The target is a GIY-YIG nuclease family protein from Cyanophyceae: MELALVLKSLDLKERSIDLWLYRTQLRRILEHRLYYLEVEGDSETLYKIGVTKRPIEERMLKIKRYLRSHYKSVELKILGTWEHRSNVELYFKHHYQLFNYRLSSLTEYYKFDTEASTVLNDLEQMHLKCLSQVECDILAEDDKPAPVMSQSHCP

The starting design is a 68-residue minibinder: MFSFAEILRVVRNSGDKIFKFFFMDALLTVPSDEIIKELKSAKSEEELLEKAKEAVEEYAKEYLGIRQ

Computed backbone of the complex, before any changes:
């Protein structure tokens, strides 16, 4: 009897760890926005793709500050922002790495010529994360383990 | 019928780190209601793993289509 309850409690703790890991990754996706910027640095045109959980305007000020060590004049234009798509950043950076343009230690810039609109179309066609009902339920749950002795809900 | 937690556990316990990674990536990237519904209907852990592999394969095709 007590052994059976202990084994069931361990199984429930293990299930909670799996759900916690899933919820953690899901929250990261939901908290970040993907952005695509056009950068005019002196007479060069560059493109940047990144993610941020801050307002895009705050992020753009920080980007300008980093670029001022490389350019006298920097102007930024937002080409697009996407909610719930931050998980795509790594795939995109790999897919377009041949266009990567290194500015000293800055590695997230790209030189596109005619490709800039094709890239925008690719980003627009990528799946945006829409929450399933199961995921809505997971986000609403406390991440504390649900012991066997608790009811099916802990309110 | 499998709970979502049980689905995650079964995939984790398969011992295939690459499969687990792509399965998690698929669920987090696409609308997953139909995938989860299909997985919950599995009659055994073996059937569940077969359906999960199919879901990963469909995800990979769409993802690779972007690369192509």
């Amino acid at each position: 009897m007590e052994l059976a309850l202990v084994l069931k409690s361990l199984d429930l703790k293990e299930r909670s760890i799996d759900l916690w890991l899933y919820r953690t990754q899901l929250r990261r996706i939901l908290e970040h926005r993907l952005y695509y910027l056009e950068v005019e640095g002196d007479s060069e045109t560059l493109y940047k793709i990144g993610v941020t959980k801050r307002p895009i305007e705050e992020r753009m000020l920080k980007i300008k500050r980093y670029l001022r060590s490389h350019y006298k004049s920097v102007e930024l234009k937002i080409l697009g922002t996407w909610e719930h798509r931050s998980n795509v950043e790594l795939y995109f950076k790999h897919h377009y790495q041949l266009f990567n343009y290194r500015l000293s230690s800055l590695t997230e810039y790209y030189k596109f010529d005619t490709e800039a609109s094709t890239v925008l179309n690719d980003l627009e066609q990528m799946h945006l994360k829409c929450l399933s009902q199961v995921e809505c339920d997971i986000l609403a749950e406390d991440d504390k383990p649900a012991p066997v002795m608790s009811q099916s809900h802990c309110p | 019928m499998f709970s979502f937690a049980e689905i995650l556990r079964v995939v984790r316990n398969s011992g295939d780190k690459i499969f687990k990674f792509f399965f998690m990536d698929a669920l987090l990237t696409v609308p997953s209601d139909e995938i989860i519904k299909e997985l919950k209907s599995a009659k055994s852990e073996e059937e569940l793993l077969e359906k999960a592999k199919e879901a990963v394969e469909e995800y990979a095709k769409e993802y690779l289509g972007i690369r192509q």

The site is mostly helical. Binder F4, L8, M24, L27 and L28 gather around target Y22, and binder R12 pairs with target E14 and D18. On one flank, the start of binder helix 3 meets target S132 to V134, while elsewhere the binder's C-terminal end reaches target Y91 and H95. All structures and outcomes here come from a structural model, so they are plausible predictions that no measurement has verified. Each candidate is made from, and compared with, the best design so far, which we call the template.

With F21K/D33E, predicted binding comes out stronger than for the starting design. Binder E33 does what the aspartate did, resting against target S132 and hydrogen bonding to the backbone of Q133, and position 21 has no steady contact before or after. Elsewhere, binder S32 gains a hydrogen bond to target E135 and binder L64 reaches target Y91. Neither substitution can be credited alone, and both enter the template.

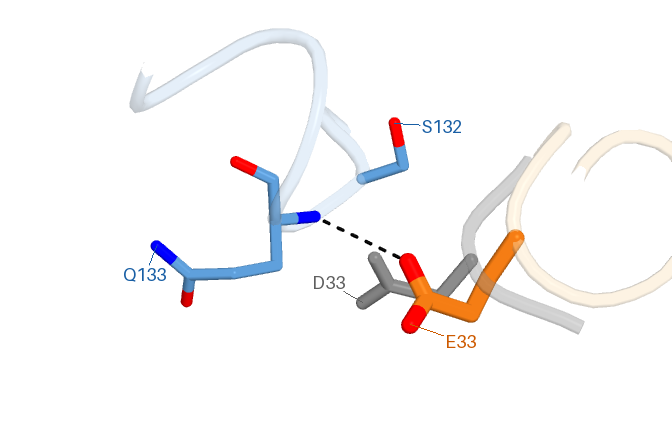
D33E beside target S132 and Q133, with the old side chain gray, the new one orange and the target's residues blue. These views use one predicted model apiece and draw its polar contacts as dashes; the description keeps to bonds found in a majority of the models.

S32E probably binds more loosely than the template, and the model cannot place it with confidence. The serine, in a binder loop, hydrogen bonds to target E135. Glutamate would bring a second carboxylate to that spot, so repulsion is a reasonable guess. The serine stays.

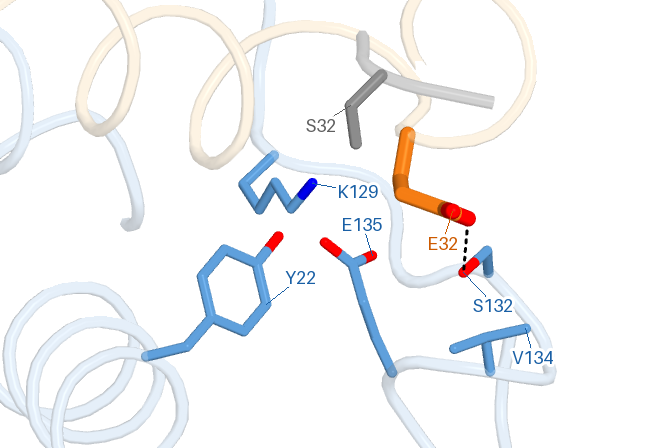
S32E with target Y22, K129, S132, V134 and E135.

Following R9I, the binder is expected to hold the target about as tightly as before. R9, on helix 1, lies near the like charge of target R15, whereas isoleucine only grazes target D11 and D18. Neither relieving that repulsion nor a new salt bridge from binder K20 to target D18 brings a net gain, and the template keeps R9.

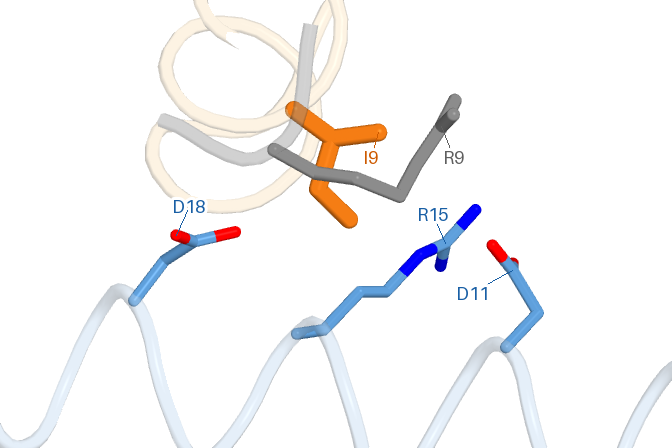
R9I with target D11, R15 and D18.

D25Y modifies helix 2, and predicted affinity falls, with no reliable docked structure. Binder D25 has no steady target contact in this template, so the contacts do not explain the loss. There may be too little room for a ring, and the substitution is dropped.

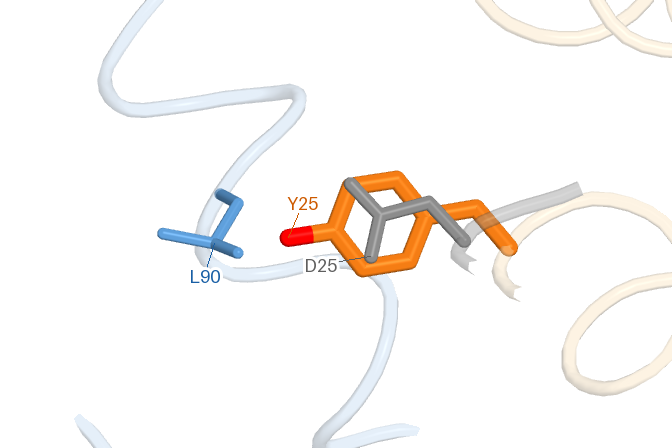
D25Y near target L90.

By the model's reckoning, M24E is a weaker binder than the template, and its placement is uncertain. The methionine lies against target Y22, among the nonpolar side chains surrounding that ring. A charge is probably costly to shield from water there, and we stay with methionine.

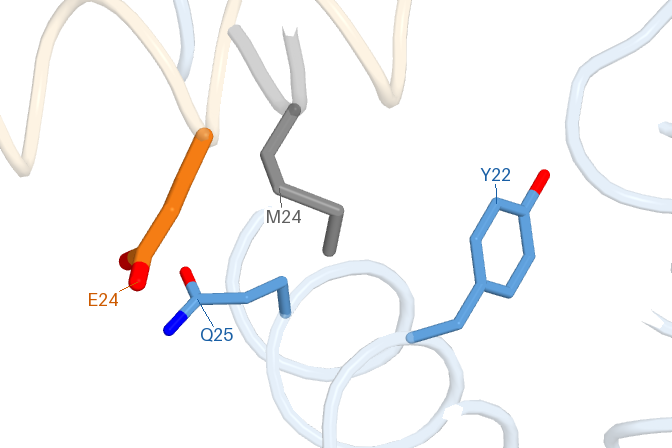
M24E with target Y22 and Q25.

With S32N, computed binding comes out stronger. Asparagine keeps the hydrogen bond to target E135 and adds one to target S132, although binder V30 loses a backbone hydrogen bond to target K129. The neutral amide seems to offer more reach than serine without the charge of glutamate. This becomes the template.

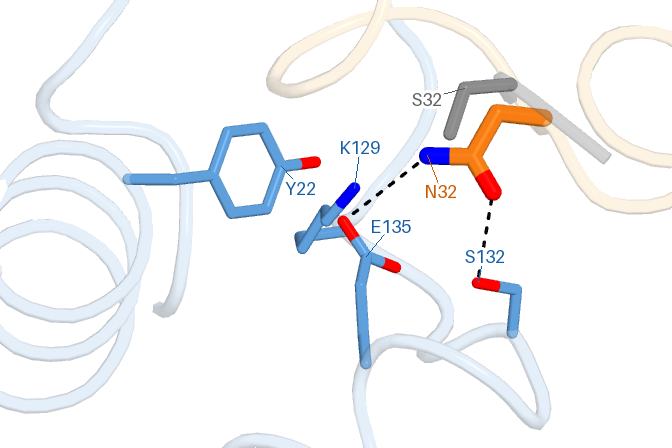
S32N with target Y22, K129, S132 and E135.

L28F/G65L is probably indistinguishable from the template in affinity. Phenylalanine covers the same target patch as leucine, made of Y22, Q25, L26 and I29, but the backbone hydrogen bond to target K129 goes, as does the contact of binder F4 with target L19. Loop position 65 stays clear of the target. The ring appears to fit without reaching anything new, and neither substitution is kept.

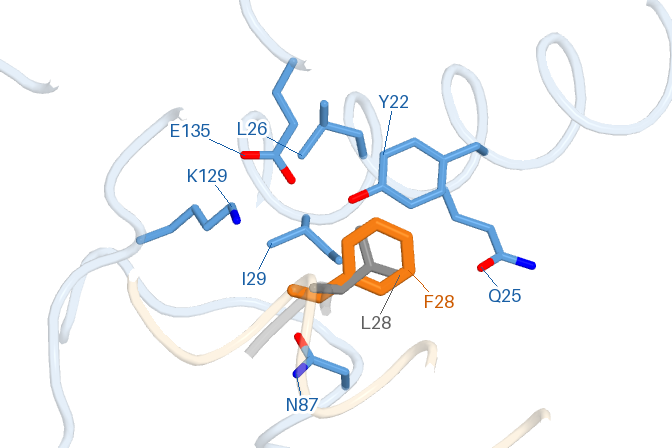
L28F with target Y22, Q25, L26, I29, N87, K129 and E135.

Following R12Y/L64V, the binder is predicted to bind less tightly. Tyrosine still leans on target D18 but cannot replace the arginine's salt bridges to E14 and D18. On helix 4, the shorter valine leaves target Y91 and H94 and only brushes H95. Binder E6 also loses its salt bridge to target R15. Either substitution could be responsible, and both are discarded.

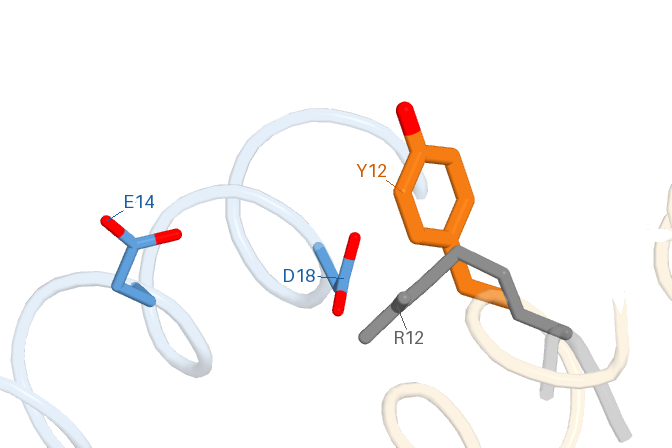
R12Y with target E14 and D18.

M24Q/A26M alters helix 2 in two places, and modelled affinity rises. Neither new side chain holds a steady target contact, so the methionine's contact with target Y22 is given up. The gains lie elsewhere: binder D25 hydrogen bonds to target N87 as T29 lets go of it, and binder L64 and I66 meet target L90 and H94, respectively. The binder may be settling a little differently, though we cannot say which substitution causes it. Both are carried forward, and position 24 evidently need not be nonpolar.

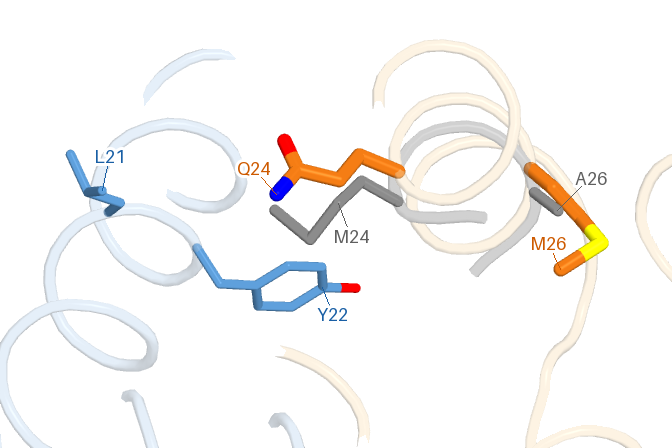
M24Q and A26M with target L21 and Y22.

In the model, L27Y is a far weaker binder than the template, with no trustworthy arrangement of the complex. Binder L27 sits against target Y22 while its backbone hydrogen bonds to target K129. A larger, rigid ring could plausibly upset both the packing and the backbone position, so leucine remains.

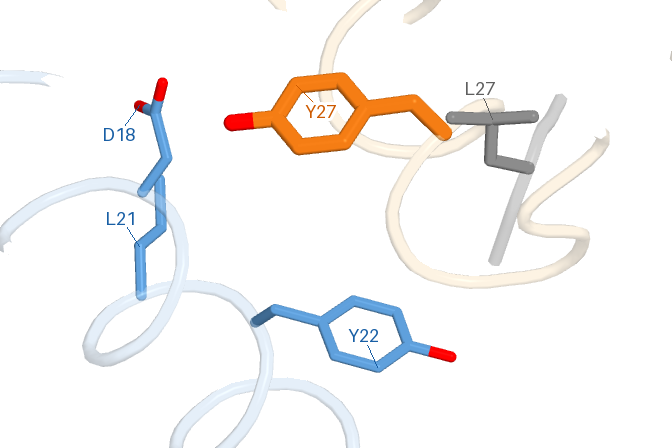
L27Y with target D18, L21 and Y22.

With D25E, predicted binding comes out weaker. Binder D25 now hydrogen bonds to target N87 and touches L90, and glutamate does neither. Binder I66 also parts from target H94. Since the charge is unchanged and tyrosine also fared badly, this position seems to need a short side chain. The aspartate is retained.

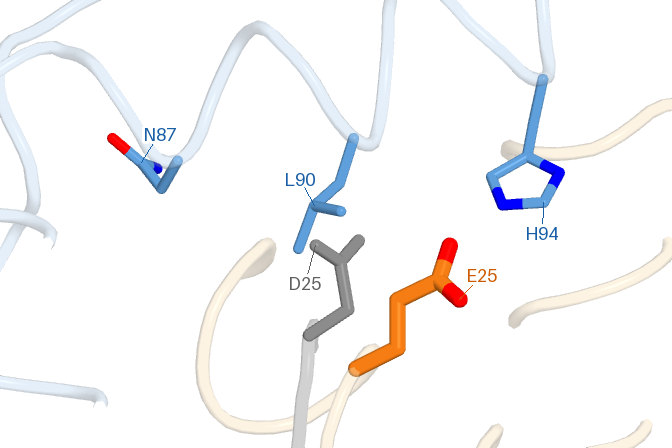
D25E with target N87, L90 and H94.

Y63H is probably a looser binder than the template. The tyrosine on helix 4 lies against target Y91, with a backbone hydrogen bond to target H95, while histidine keeps only a glancing contact with Y91. The smaller, more polar ring presumably covers that aromatic surface less well, and the template is unchanged.

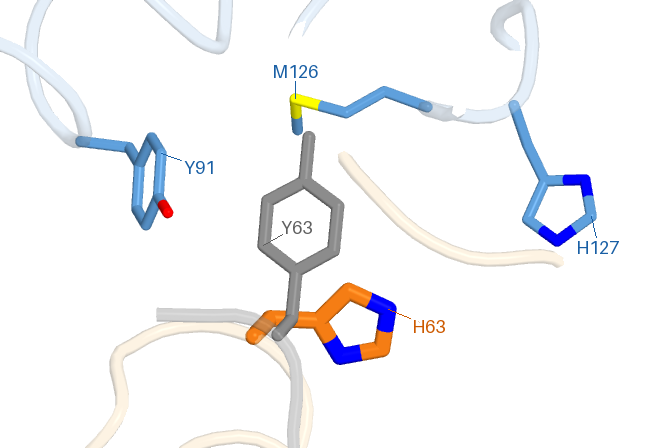
Y63H with target Y91, M126 and H127.

Following L28W, we expect the binder to bind less tightly. Tryptophan keeps target Y22, Q25 and I29 but trades L26 for N87, with which it also makes a backbone hydrogen bond. Binder T29 takes over the hydrogen bond to N87 from D25, and binder L64 and I66 lose target L90 and H94. The indole may be large enough to shift the binder where phenylalanine was tolerated. We keep leucine.

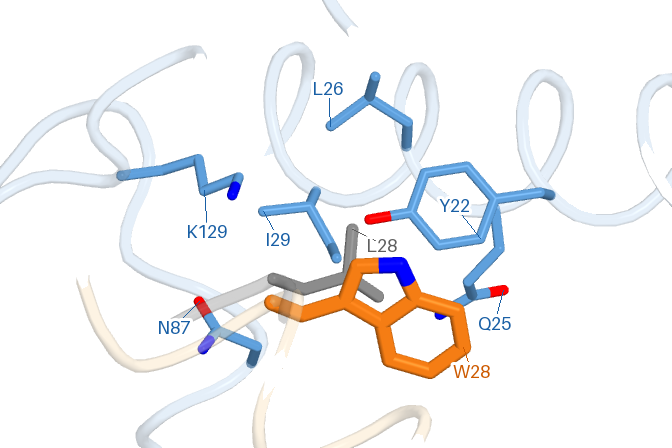
L28W with target Y22, Q25, L26, I29, N87 and K129.

R12K/V30A changes helix 1 and a loop, and computed affinity drops. Lysine forms salt bridges with target E14 and D18, where the arginine in this template pairs only with D18, and position 30 skims target K129 either way. Farther off, binder L8 loses target L19, and binder D25 and L64 lose target L90. That lost packing may be the cost, but it cannot be assigned to either substitution, and neither is adopted.

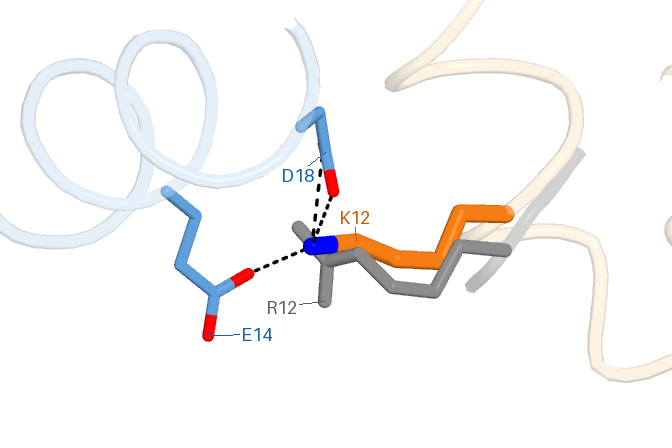
R12K with target E14 and D18.

By the model's reckoning, F22Y is a stronger binder than the template. The ring at binder position 22, on helix 2, already rests on target L90. As tyrosine it also lies against target H94 and hydrogen bonds to it, presumably through the added hydroxyl. Binder L64 gains H94 too, while D25 loses its hydrogen bond to target N87. Adding a polar group while preserving the ring seems to suit this partly polar surface, and the tyrosine joins the template.

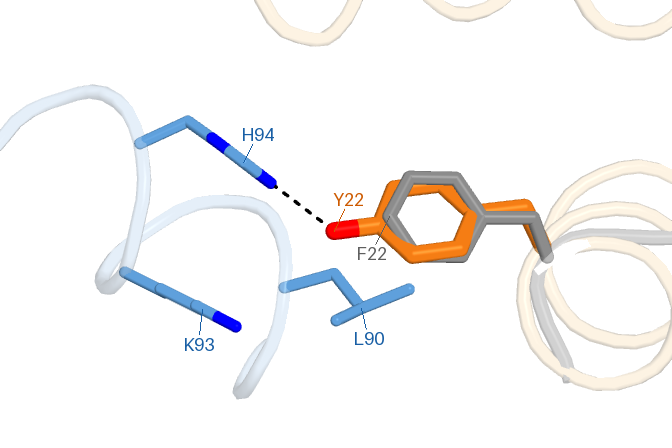
F22Y with target L90, K93 and H94.

With L64A, predicted binding comes out far weaker. The leucine spans target L90, Y91 and H94 and makes a backbone hydrogen bond to H95, whereas alanine scarcely reaches Y91 and H95. Binder K21 and Y22 also come away from target L90, and binder Y63 loses its backbone bond to H95. The leucine's bulk appears to support this whole patch, so it stays.

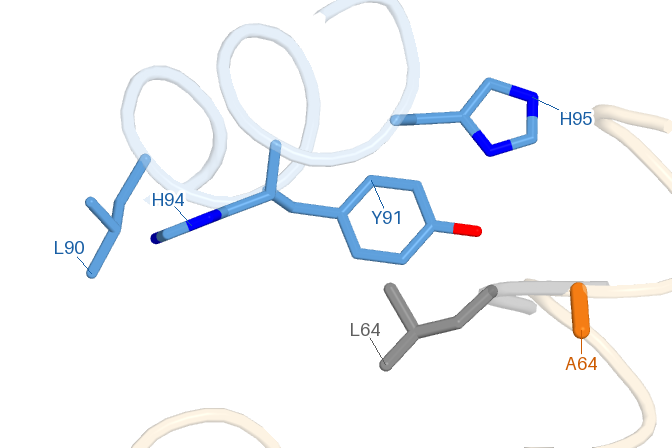
L64A with target L90, Y91, H94 and H95.

Y22L/N32T is probably much looser than the template. Leucine at binder position 22 loses the tyrosine's hold on target L90 and H94, and threonine keeps the hydrogen bond to target E135 but not to S132. Binder K21 and D25 also leave target L90, and binder Y63 leaves target Y91. The wider disruption points toward the lost ring, but the two substitutions are not separated, and both are set aside.

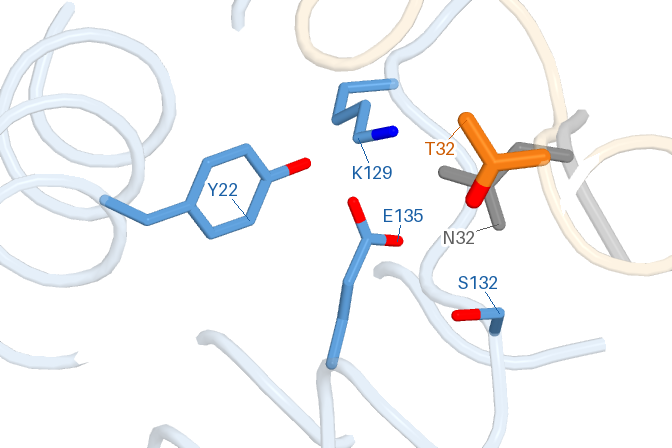
N32T with target Y22, K129, S132 and E135.

The best design overall carries F21K/F22Y/M24Q/A26M/S32N/D33E. It has a confidently modelled interface and is predicted to bind far better than the starting design: MFSFAEILRVVRNSGDKIFKKYFQDMLLTVPNEEIIKELKSAKSEEELLEKAKEAVEEYAKEYLGIRQ

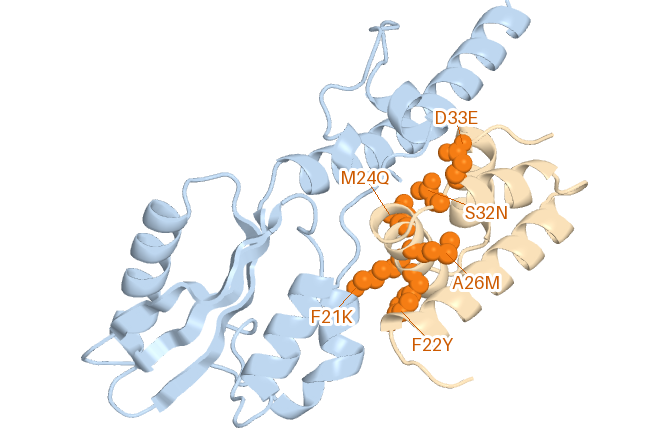
The whole final complex, with the target pale blue, the binder pale orange and the side chains that differ from the start as orange spheres.

The predictions favor a binder that covers two largely nonpolar patches. Around target L19, Y22, L26 and I29, that means hydrophobic side chains at binder positions 4, 8, 27 and 28, with leucine at 27 and leucine, or perhaps phenylalanine, at 28. Across target L90, Y91 and H94, it means a full-sized leucine at binder 64 and tyrosines at 63 and 22, the latter hydrogen bonding to H94.

Around these patches, the model prefers a short aspartate at binder 25 and a neutral amide at 32 to bridge target S132 and E135. The best design also pairs binder R12 with target D18, E6 with target R15 and K21 with target E89, though none of these salt bridges is tested alone. The predictions argue against glutamate at binder 24 or 32, longer side chains at 25, tyrosine at 27, tryptophan at 28, and smaller side chains at 63 or 64.